# Designing a minibinder for SdhE

The target is the FAD assembly factor SdhE from Gammaproteobacteria.

Target sequence: MISNEERNRLCWRSRRGVLELDLLLGPFIQEMYEALTPEQRKTYALLLEQEDTDLLDWFARKKVAENDSLQKLVDIILDHA

Starting binder: SMTWDEFKKLIDEGKIKLVPVGAPRPDDEPVDLGDVKESLEGATIRAIDLVEEDGKYYVIIYYDSKYGEPIMVRMEVSKEDLEKVKKILEANQ

Folding the sequences together gives this model.
């Protein structure tokens, strides 16, 4: 069996304990991990390193992420929801 | 699940030896095997990874505690014992 440590780690990190984030991030990564490019998976890992308050603001479109790749991924996550 | 029951039996009977290593997050306290066993009673296992790094072998378990908290624990294992865990996981595929 080939272990998918990256997928499992990203799924685990996606559970933030904040209802709004858990409802967006959990289903997204579970359903979309294999459809993402390796580069998008790295960007997702970077997204998970951000503070919950920043994430909430981006997903509520109260602010735009400085990094274009992060903002594009925010848009993809919202479209998946 | 069937995989957890067989895995737990091997641990309880002493047929595999697992040594918890490090904290899964920077500010977490390291856990010992007794704490891991107690935590896994009634827990929901989400995933188990088998990892080789720098000539050492690890079992990584992702689970929800009895309080619903997502936990990841990393445990060092011998290569021989890793093969026992691998067979359990493959039988569950």
């Amino acid at each position: 069996m080939i272990s998918n440590e990256e997928r499992n780690r990203l799924c685990w990190r996606s559970r933030r304990g904040v209802l709004e984030l858990d409802l967006l991030l959990g289903p997204f990564i579970q359903e979309m991990y294999e459809a993402l490019t390796p580069e998008q998976r790295k960007t997702y890992a970077l997204l998970l390193e951000q503070e919950d308050t920043d994430l909430l603001d981006w997903f509520a479109r109260k602010k735009v992420a400085e990094n274009d790749s992060l903002q594009k991924l925010v848009d993809i996550i919202l479209d998946h929801a | 699940s069937m995989t957890w029951d067989e895995f737990k039996k091997l641990i309880d009977e002493g047929k595999i030896k697992l040594v918890p290593v490090g904290a899964p997050r920077p500010d977490d306290e390291p856990v010992d095997l007794g704490d891991v066993k107690e935590s896994l009673e009634g827990a929901t296992i989400r995933a188990i990874d088998l990892v080789e790094e720098d000539g050492k072998y690890y079992v990584i378990i992702y689970y929800d505690s009895k309080y619903g908290e997502p936990i990841m624990v990393r445990m060092e294992v011998s290569k021989e014992d890793l093969e026992k865990v691998k067979k359990i996981l493959e039988a569950n595929q």

Every structure and binding outcome here is a computed prediction, not a laboratory measurement.

## Around the target's Trp12 and Arg15

Binder Pro70, on strand 4, rests against target Arg15 and shares a backbone hydrogen bond with target Trp12. Is predicted binding tighter or looser after P70K?

Result: Looser than in the parent, the best design so far. No reliable complex emerges; lysine may be repelled by the arginine.

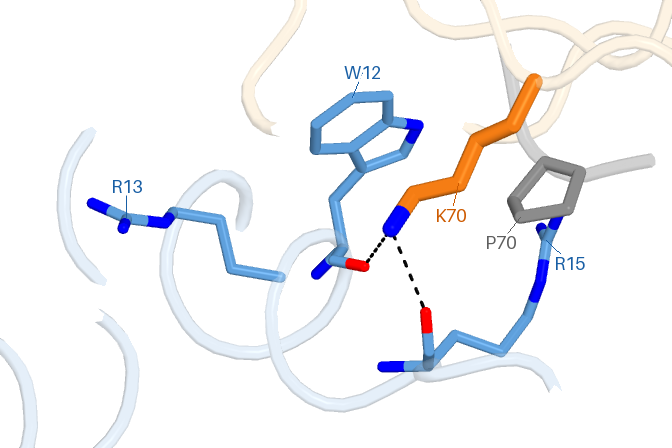
P70K, with the old side chain gray, the new one orange, and target Trp12, Arg13 and Arg15 blue. Each close-up shows one of several predicted models, with close polar atoms joined by dashes; the text goes by what most predictions agree on, which may be fewer bonds.

Would P70W, at that same contact, tighten or loosen the modelled grip?

Result: Loosen it. The binder's placement becomes uncertain. Tryptophan is uncharged, so bulk or the loss of proline's rigidity may be responsible.

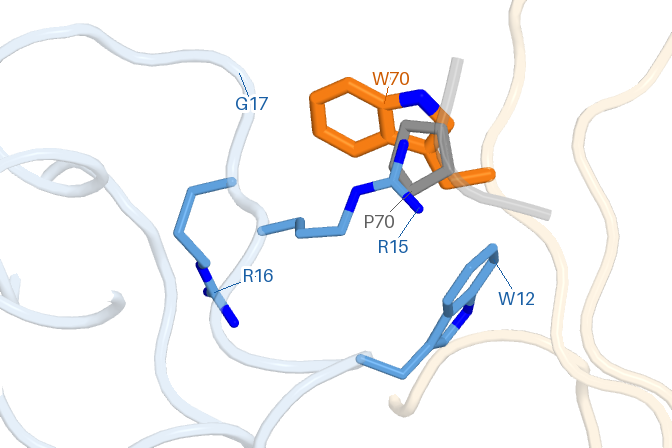
P70W beside target Trp12, Arg15 and Arg16.

Binder Met72 lies against target Trp12, while binder Arg25 and Glu90 lack lasting contacts. Judge R25V+M72V+E90F: does predicted binding drop?

Result: Yes, it drops, leaving no dependable pose. Valine may fall short of the tryptophan, but the mutations' effects cannot be separated.

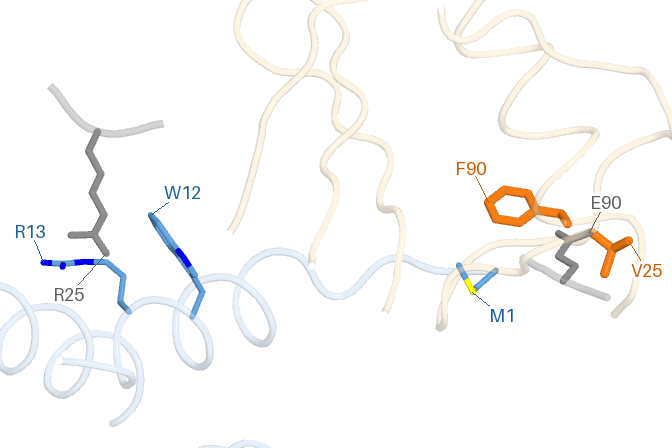
R25V and E90F overlaid on the parent's pose, with target Met1, Trp12 and Arg13.

Binder Asp64, on strand 3, forms a salt bridge with target Arg15. Does D64E leave predicted affinity intact?

Result: No, it drops, and the pose is unsure. Glutamate keeps the charge but is longer, suggesting that the bridge's geometry matters.

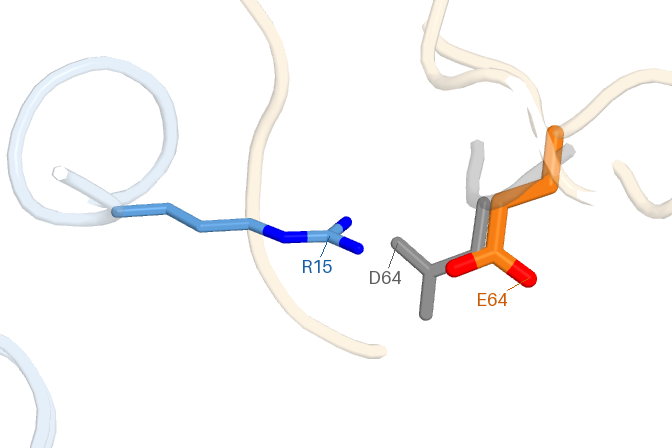
D64E beside target Arg15.

R25K+V51A+D64R changes that aspartate, the binder's loop residue Arg25, and its Val51, which grazes target Glu5. Is the binder predicted to improve?

Result: It appears not; computed binding worsens, with no trustworthy pose. Repulsion from target Arg15 is plausible, though this candidate does not isolate it.

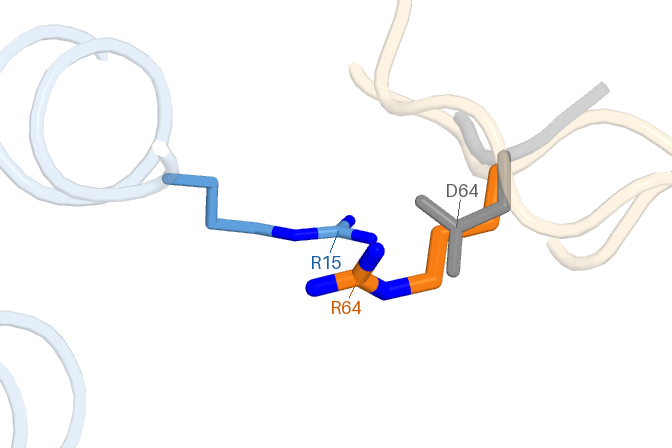
D64R overlaid on the parent's pose, with target Arg15.

P70M puts a flexible, nonpolar residue where proline meets target Trp12 and Arg15. Is modelled binding tighter or looser?

Result: Looser, again without a convincing complex. Three unlike replacements all do worse, which suggests that proline's own shape is valuable.

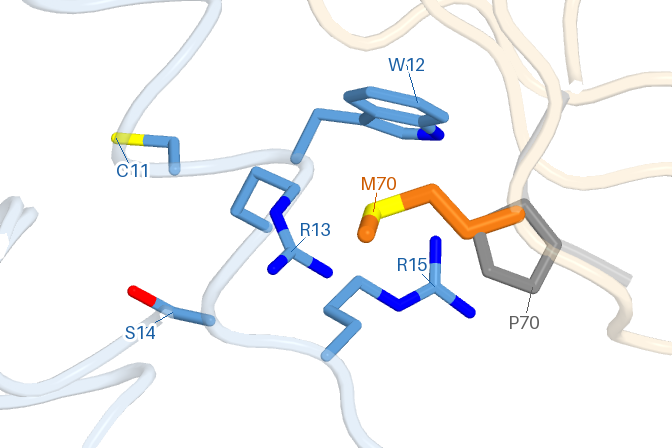
P70M overlaid on the parent's pose, with target residues Cys11 through Arg15.

## The binder's second strand

Binder Val51 only brushes target Glu5. Would V51M tighten or loosen the predicted grip?

Result: Loosen it. The binder cannot be placed with confidence, so no contacts explain the loss.

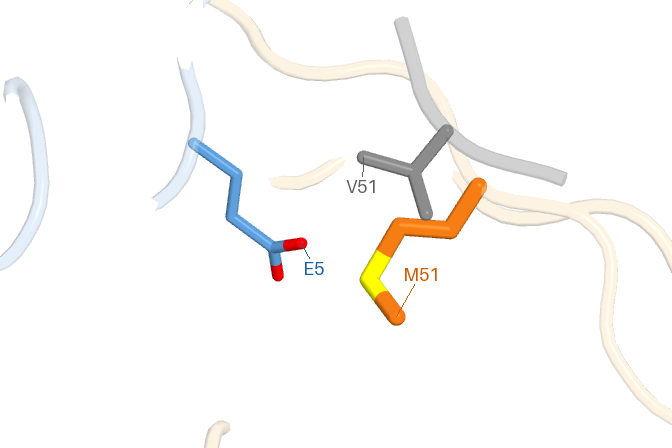
V51M beside target Glu5.

Binder Arg46 sits near target Arg15, another positive residue. Judge R46N: does computed binding drop?

Result: No, it climbs, and this candidate becomes the parent. Binder Asn46 hardly reaches the target arginine, so the gain probably comes from removing repulsion.

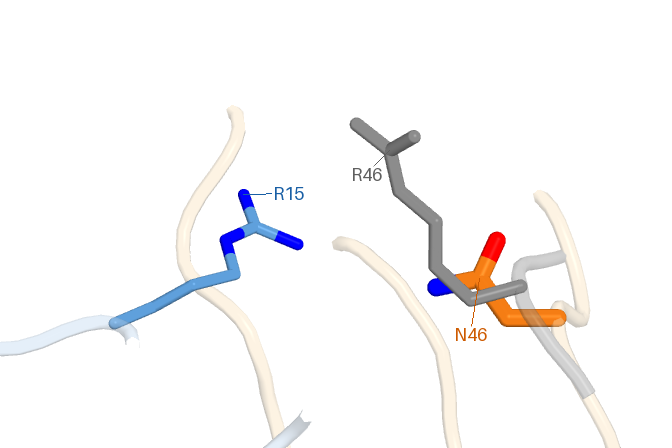
R46N beside target Arg15.

## The binder's sheet against the target helix

Binder Pro24, on strand 1, makes faint contact with target Trp12. Does P24Y leave predicted affinity unchanged?

Result: No, it increases greatly, and P24Y joins R46N in the parent. Binder Tyr24 and Pro26 now press against target Trp12. Binder Pro26 also gains a backbone hydrogen bond to target Arg13, and binder Asp28 a salt bridge to target Arg9.

Meanwhile, binder Arg25 leaves target Trp12 and the like-charged Arg13, and binder Pro70 loses its backbone hydrogen bond. The benefit may lie in this rearrangement of the loop following position 24.

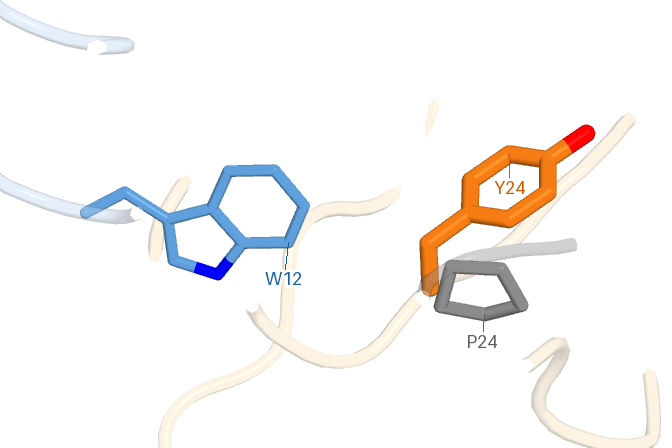
P24Y beside target Trp12.

Binder Asp64 still pairs with target Arg15. Is predicted binding improved by D64R alone?

Result: It appears not; it worsens sharply. Two arginines now sit close together, presumably turning attraction into repulsion.

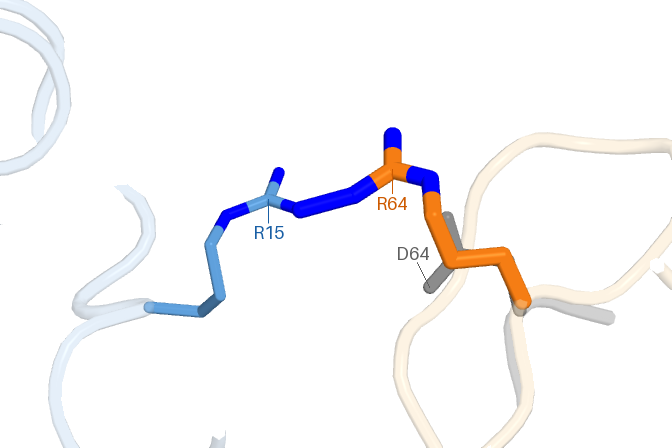
D64R beside target Arg15.

Binder Ile48 skims target Asn8, and binder Ile60 has no regular partner. Binder Asp49 hydrogen-bonds to target Ser3 and Asn8 and lies against target Glu5 and Asn8. Is computed binding tighter or looser after I48V+D49S+I60F?

Result: Tighter, and all three are carried forward. Binder Val48 makes a backbone hydrogen bond to target Asn8, binder Ser49 hydrogen-bonds to target Glu5 and Asn8, and binder Phe60 leans on that glutamate. Binder Tyr62 also gains a hydrogen bond to it, and binder Leu89 meets target Ile2, though the bridge to target Arg9 goes. Removing a negative charge beside the glutamate may help, but no single mutation can claim the credit.

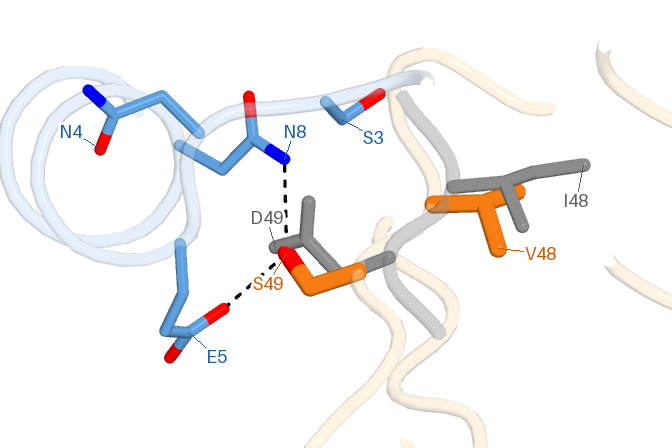
D49S and I48V with target Ser3, Asn4, Glu5 and Asn8.

## The binder's first strand and adjoining loop

Binder Tyr24 lies against target Trp12. Would Y24A tighten or loosen the modelled grip?

Result: Neither, likely, so the parent keeps tyrosine. Alanine still contacts the tryptophan, suggesting that the earlier gain owes more to losing proline than to adding an aromatic ring.

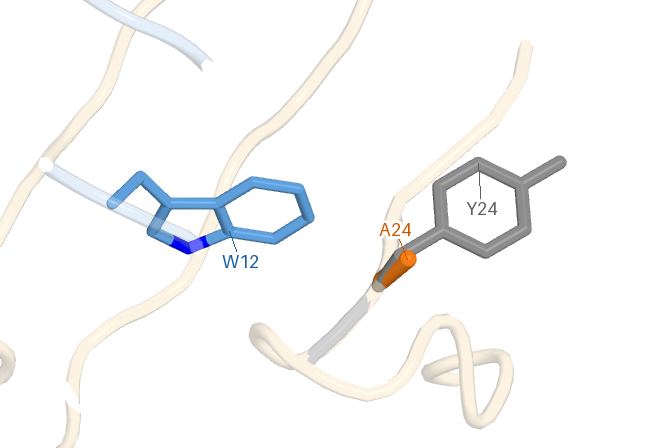
Y24A beside target Trp12.

Binder Pro26 sits on target Trp12 and shares a backbone hydrogen bond with target Arg13. Judge P26Q: does predicted binding drop?

Result: Yes, it drops. Glutamine keeps both contacts and adds hydrogen bonds to the backbone of target Trp12 and Arg15. However, binder Tyr24 leaves the tryptophan, and binder Asp28 switches from target Arg13 to Arg9. The extra bonds apparently cannot replace proline's shaping of the loop.

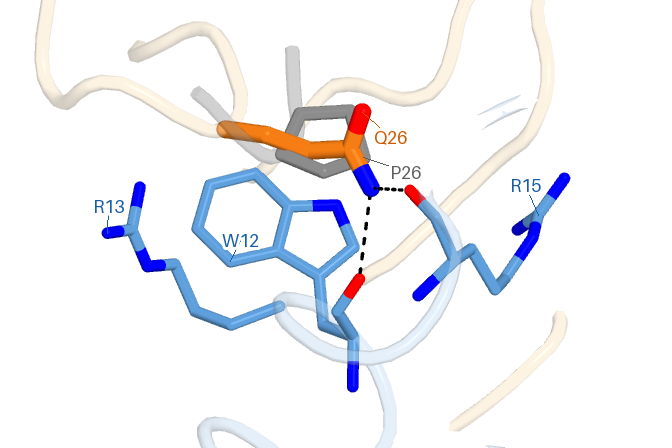
P26Q with target Trp12, Arg13 and Arg15.

Does P26F, replacing the same proline, leave computed affinity intact?

Result: No, it falls steeply. Phenylalanine lies against target Arg15 and Arg16, giving up both original contacts. Binder Asp28 regains target Arg9 and binder Pro70 regains its backbone hydrogen bond, but these evidently do not compensate. The larger ring probably cannot fit proline's place.

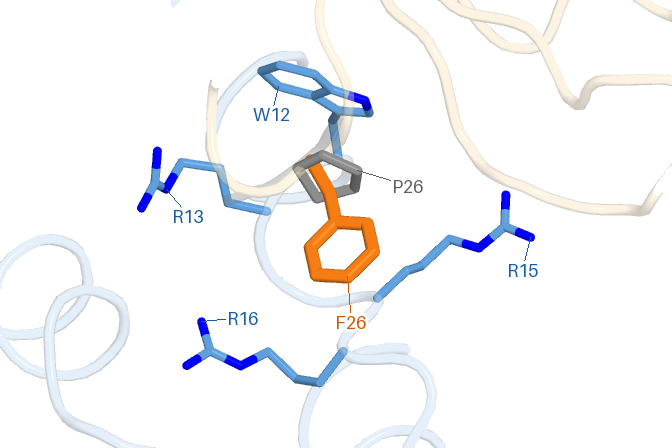
P26F with target Trp12, Arg13, Arg15 and Arg16.

## The target's amino terminus

Binder Leu89, on helix 3, nestles against target Ile2. Is predicted binding improved by L89T?

Result: It appears not; little changes, and the parent stays. Threonine merely grazes target Met1, so the leucine contact seems dispensable.

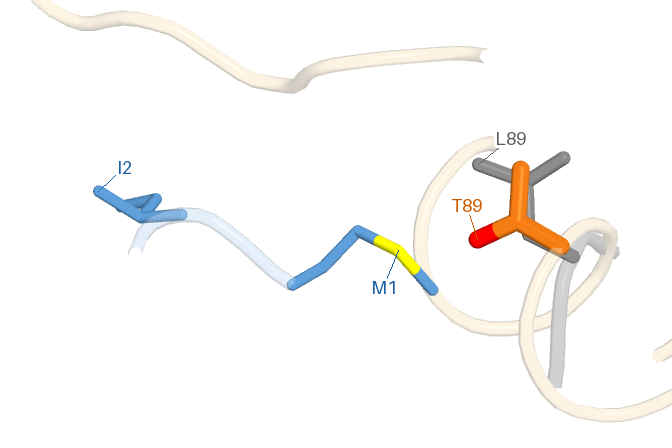
L89T with target Met1 and Ile2.

Is modelled binding tighter or looser after L89M at that same contact?

Result: Neither, really, and leucine remains. Methionine finds no consistent partner, again implying that this position contributes little.

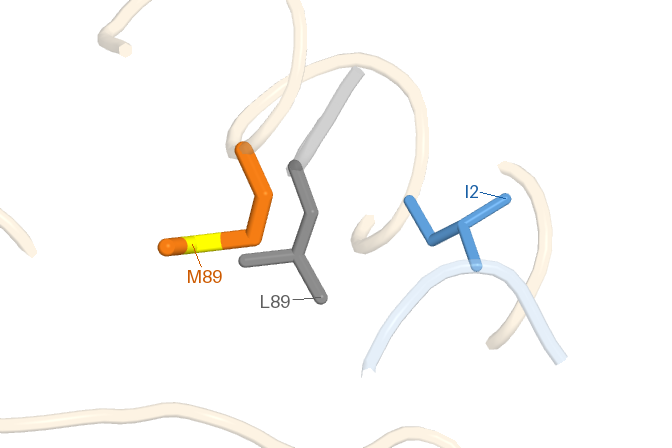
L89M near target Ile2.

## The binder's third and fourth strands

Binder Tyr62 hydrogen-bonds to target Glu5 and lies across target Asn8, Arg9 and Trp12. Would Y62S tighten or loosen the predicted grip?

Result: Loosen it greatly. Serine only brushes target Trp12 and Arg15, and the binder shifts. Its Tyr24 leaves the tryptophan, and its Pro26 and Asp28 lose their bonds to target Arg13, while new bonds form to target Ser3, Arg9 and Trp12. The tyrosine probably anchors the whole arrangement.

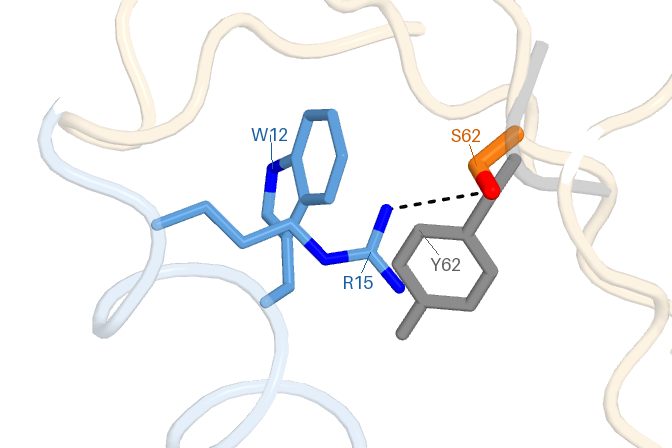
Y62S with target Trp12 and Arg15, the parent overlaid on the new pose.

Y62H+D64H+L89F replaces that tyrosine, the aspartate paired with target Arg15, and the leucine beside target Ile2. Does it leave computed affinity intact?

Result: No, it drops heavily. Binder His62 keeps target Asn8 and Trp12 but loses Glu5 and Arg9, and binder Ser49 loses its hydrogen bond to that glutamate. Binder His64 scarcely reaches target Arg15, while binder Phe89 and Val48 contact target Ile2. Since position 89 tolerates other changes, the histidines are the likelier causes, though neither is tested alone.

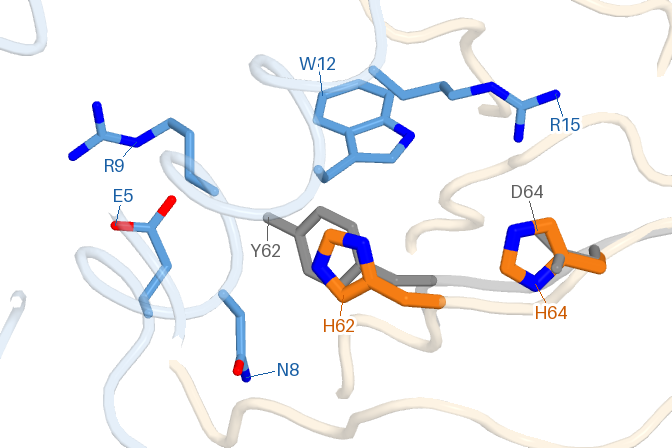
Y62H and D64H with target Glu5, Asn8, Arg9, Trp12 and Arg15.

In the current parent, binder Pro70 still rests against target Arg15. Is predicted binding improved by P70K here?

Result: It appears not; it worsens greatly. Lysine touches the arginine, bringing like charges together. Binder Asp64 loses its salt bridge, and binder Pro26 its backbone hydrogen bond to target Arg13. Repulsion probably adds to the cost of losing proline.

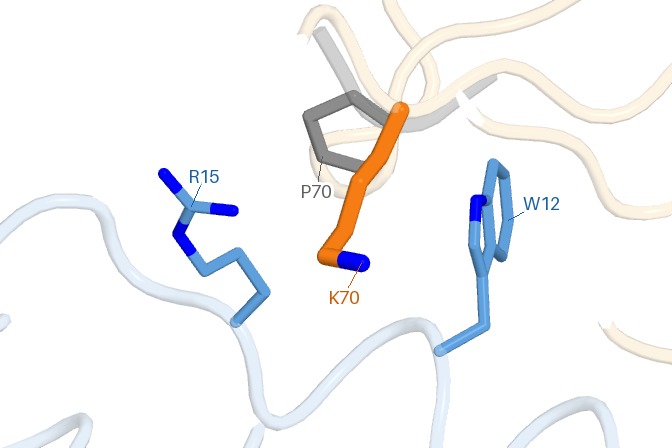
P70K with target Trp12 and Arg15.

## What SdhE wants from a binder

The best design overall carries P24Y+R46N+I48V+D49S+I60F. It has a confidently modelled interface and is predicted to bind far better than the start.

Final binder: SMTWDEFKKLIDEGKIKLVPVGAYRPDDEPVDLGDVKESLEGATINAVSLVEEDGKYYVFIYYDSKYGEPIMVRMEVSKEDLEKVKKILEANQ

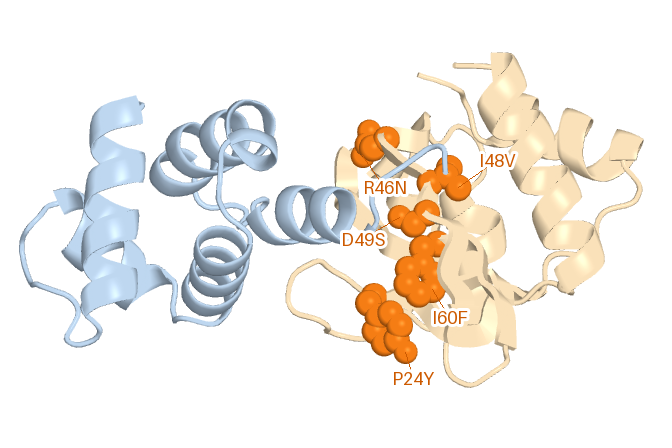
The final complex, with the target pale blue, the binder pale orange, and side chains that differ from the start as orange spheres.

The predictions favor tyrosine at binder position 62, spanning the target helix and hydrogen-bonding to its Glu5. Around target Arg15, they favor a binder with a short, acidic Asp64, a compact Pro70 and a neutral residue such as Asn46.

Target Trp12 is best served by binder Pro26, with tyrosine or alanine at 24; binder Met72 also touches it but is never tested alone. Near target Glu5 and Asn8, binder Val48, Ser49 and Phe60 are favored as a group, combining hydrogen bonds with nonpolar contact. Binder position 89 seems permissive.

The predictions argue against placing positive charge near target Arg15 and, on the binder, against lengthening Asp64, putting methionine at 51, shrinking Tyr62, or replacing Pro26 or Pro70.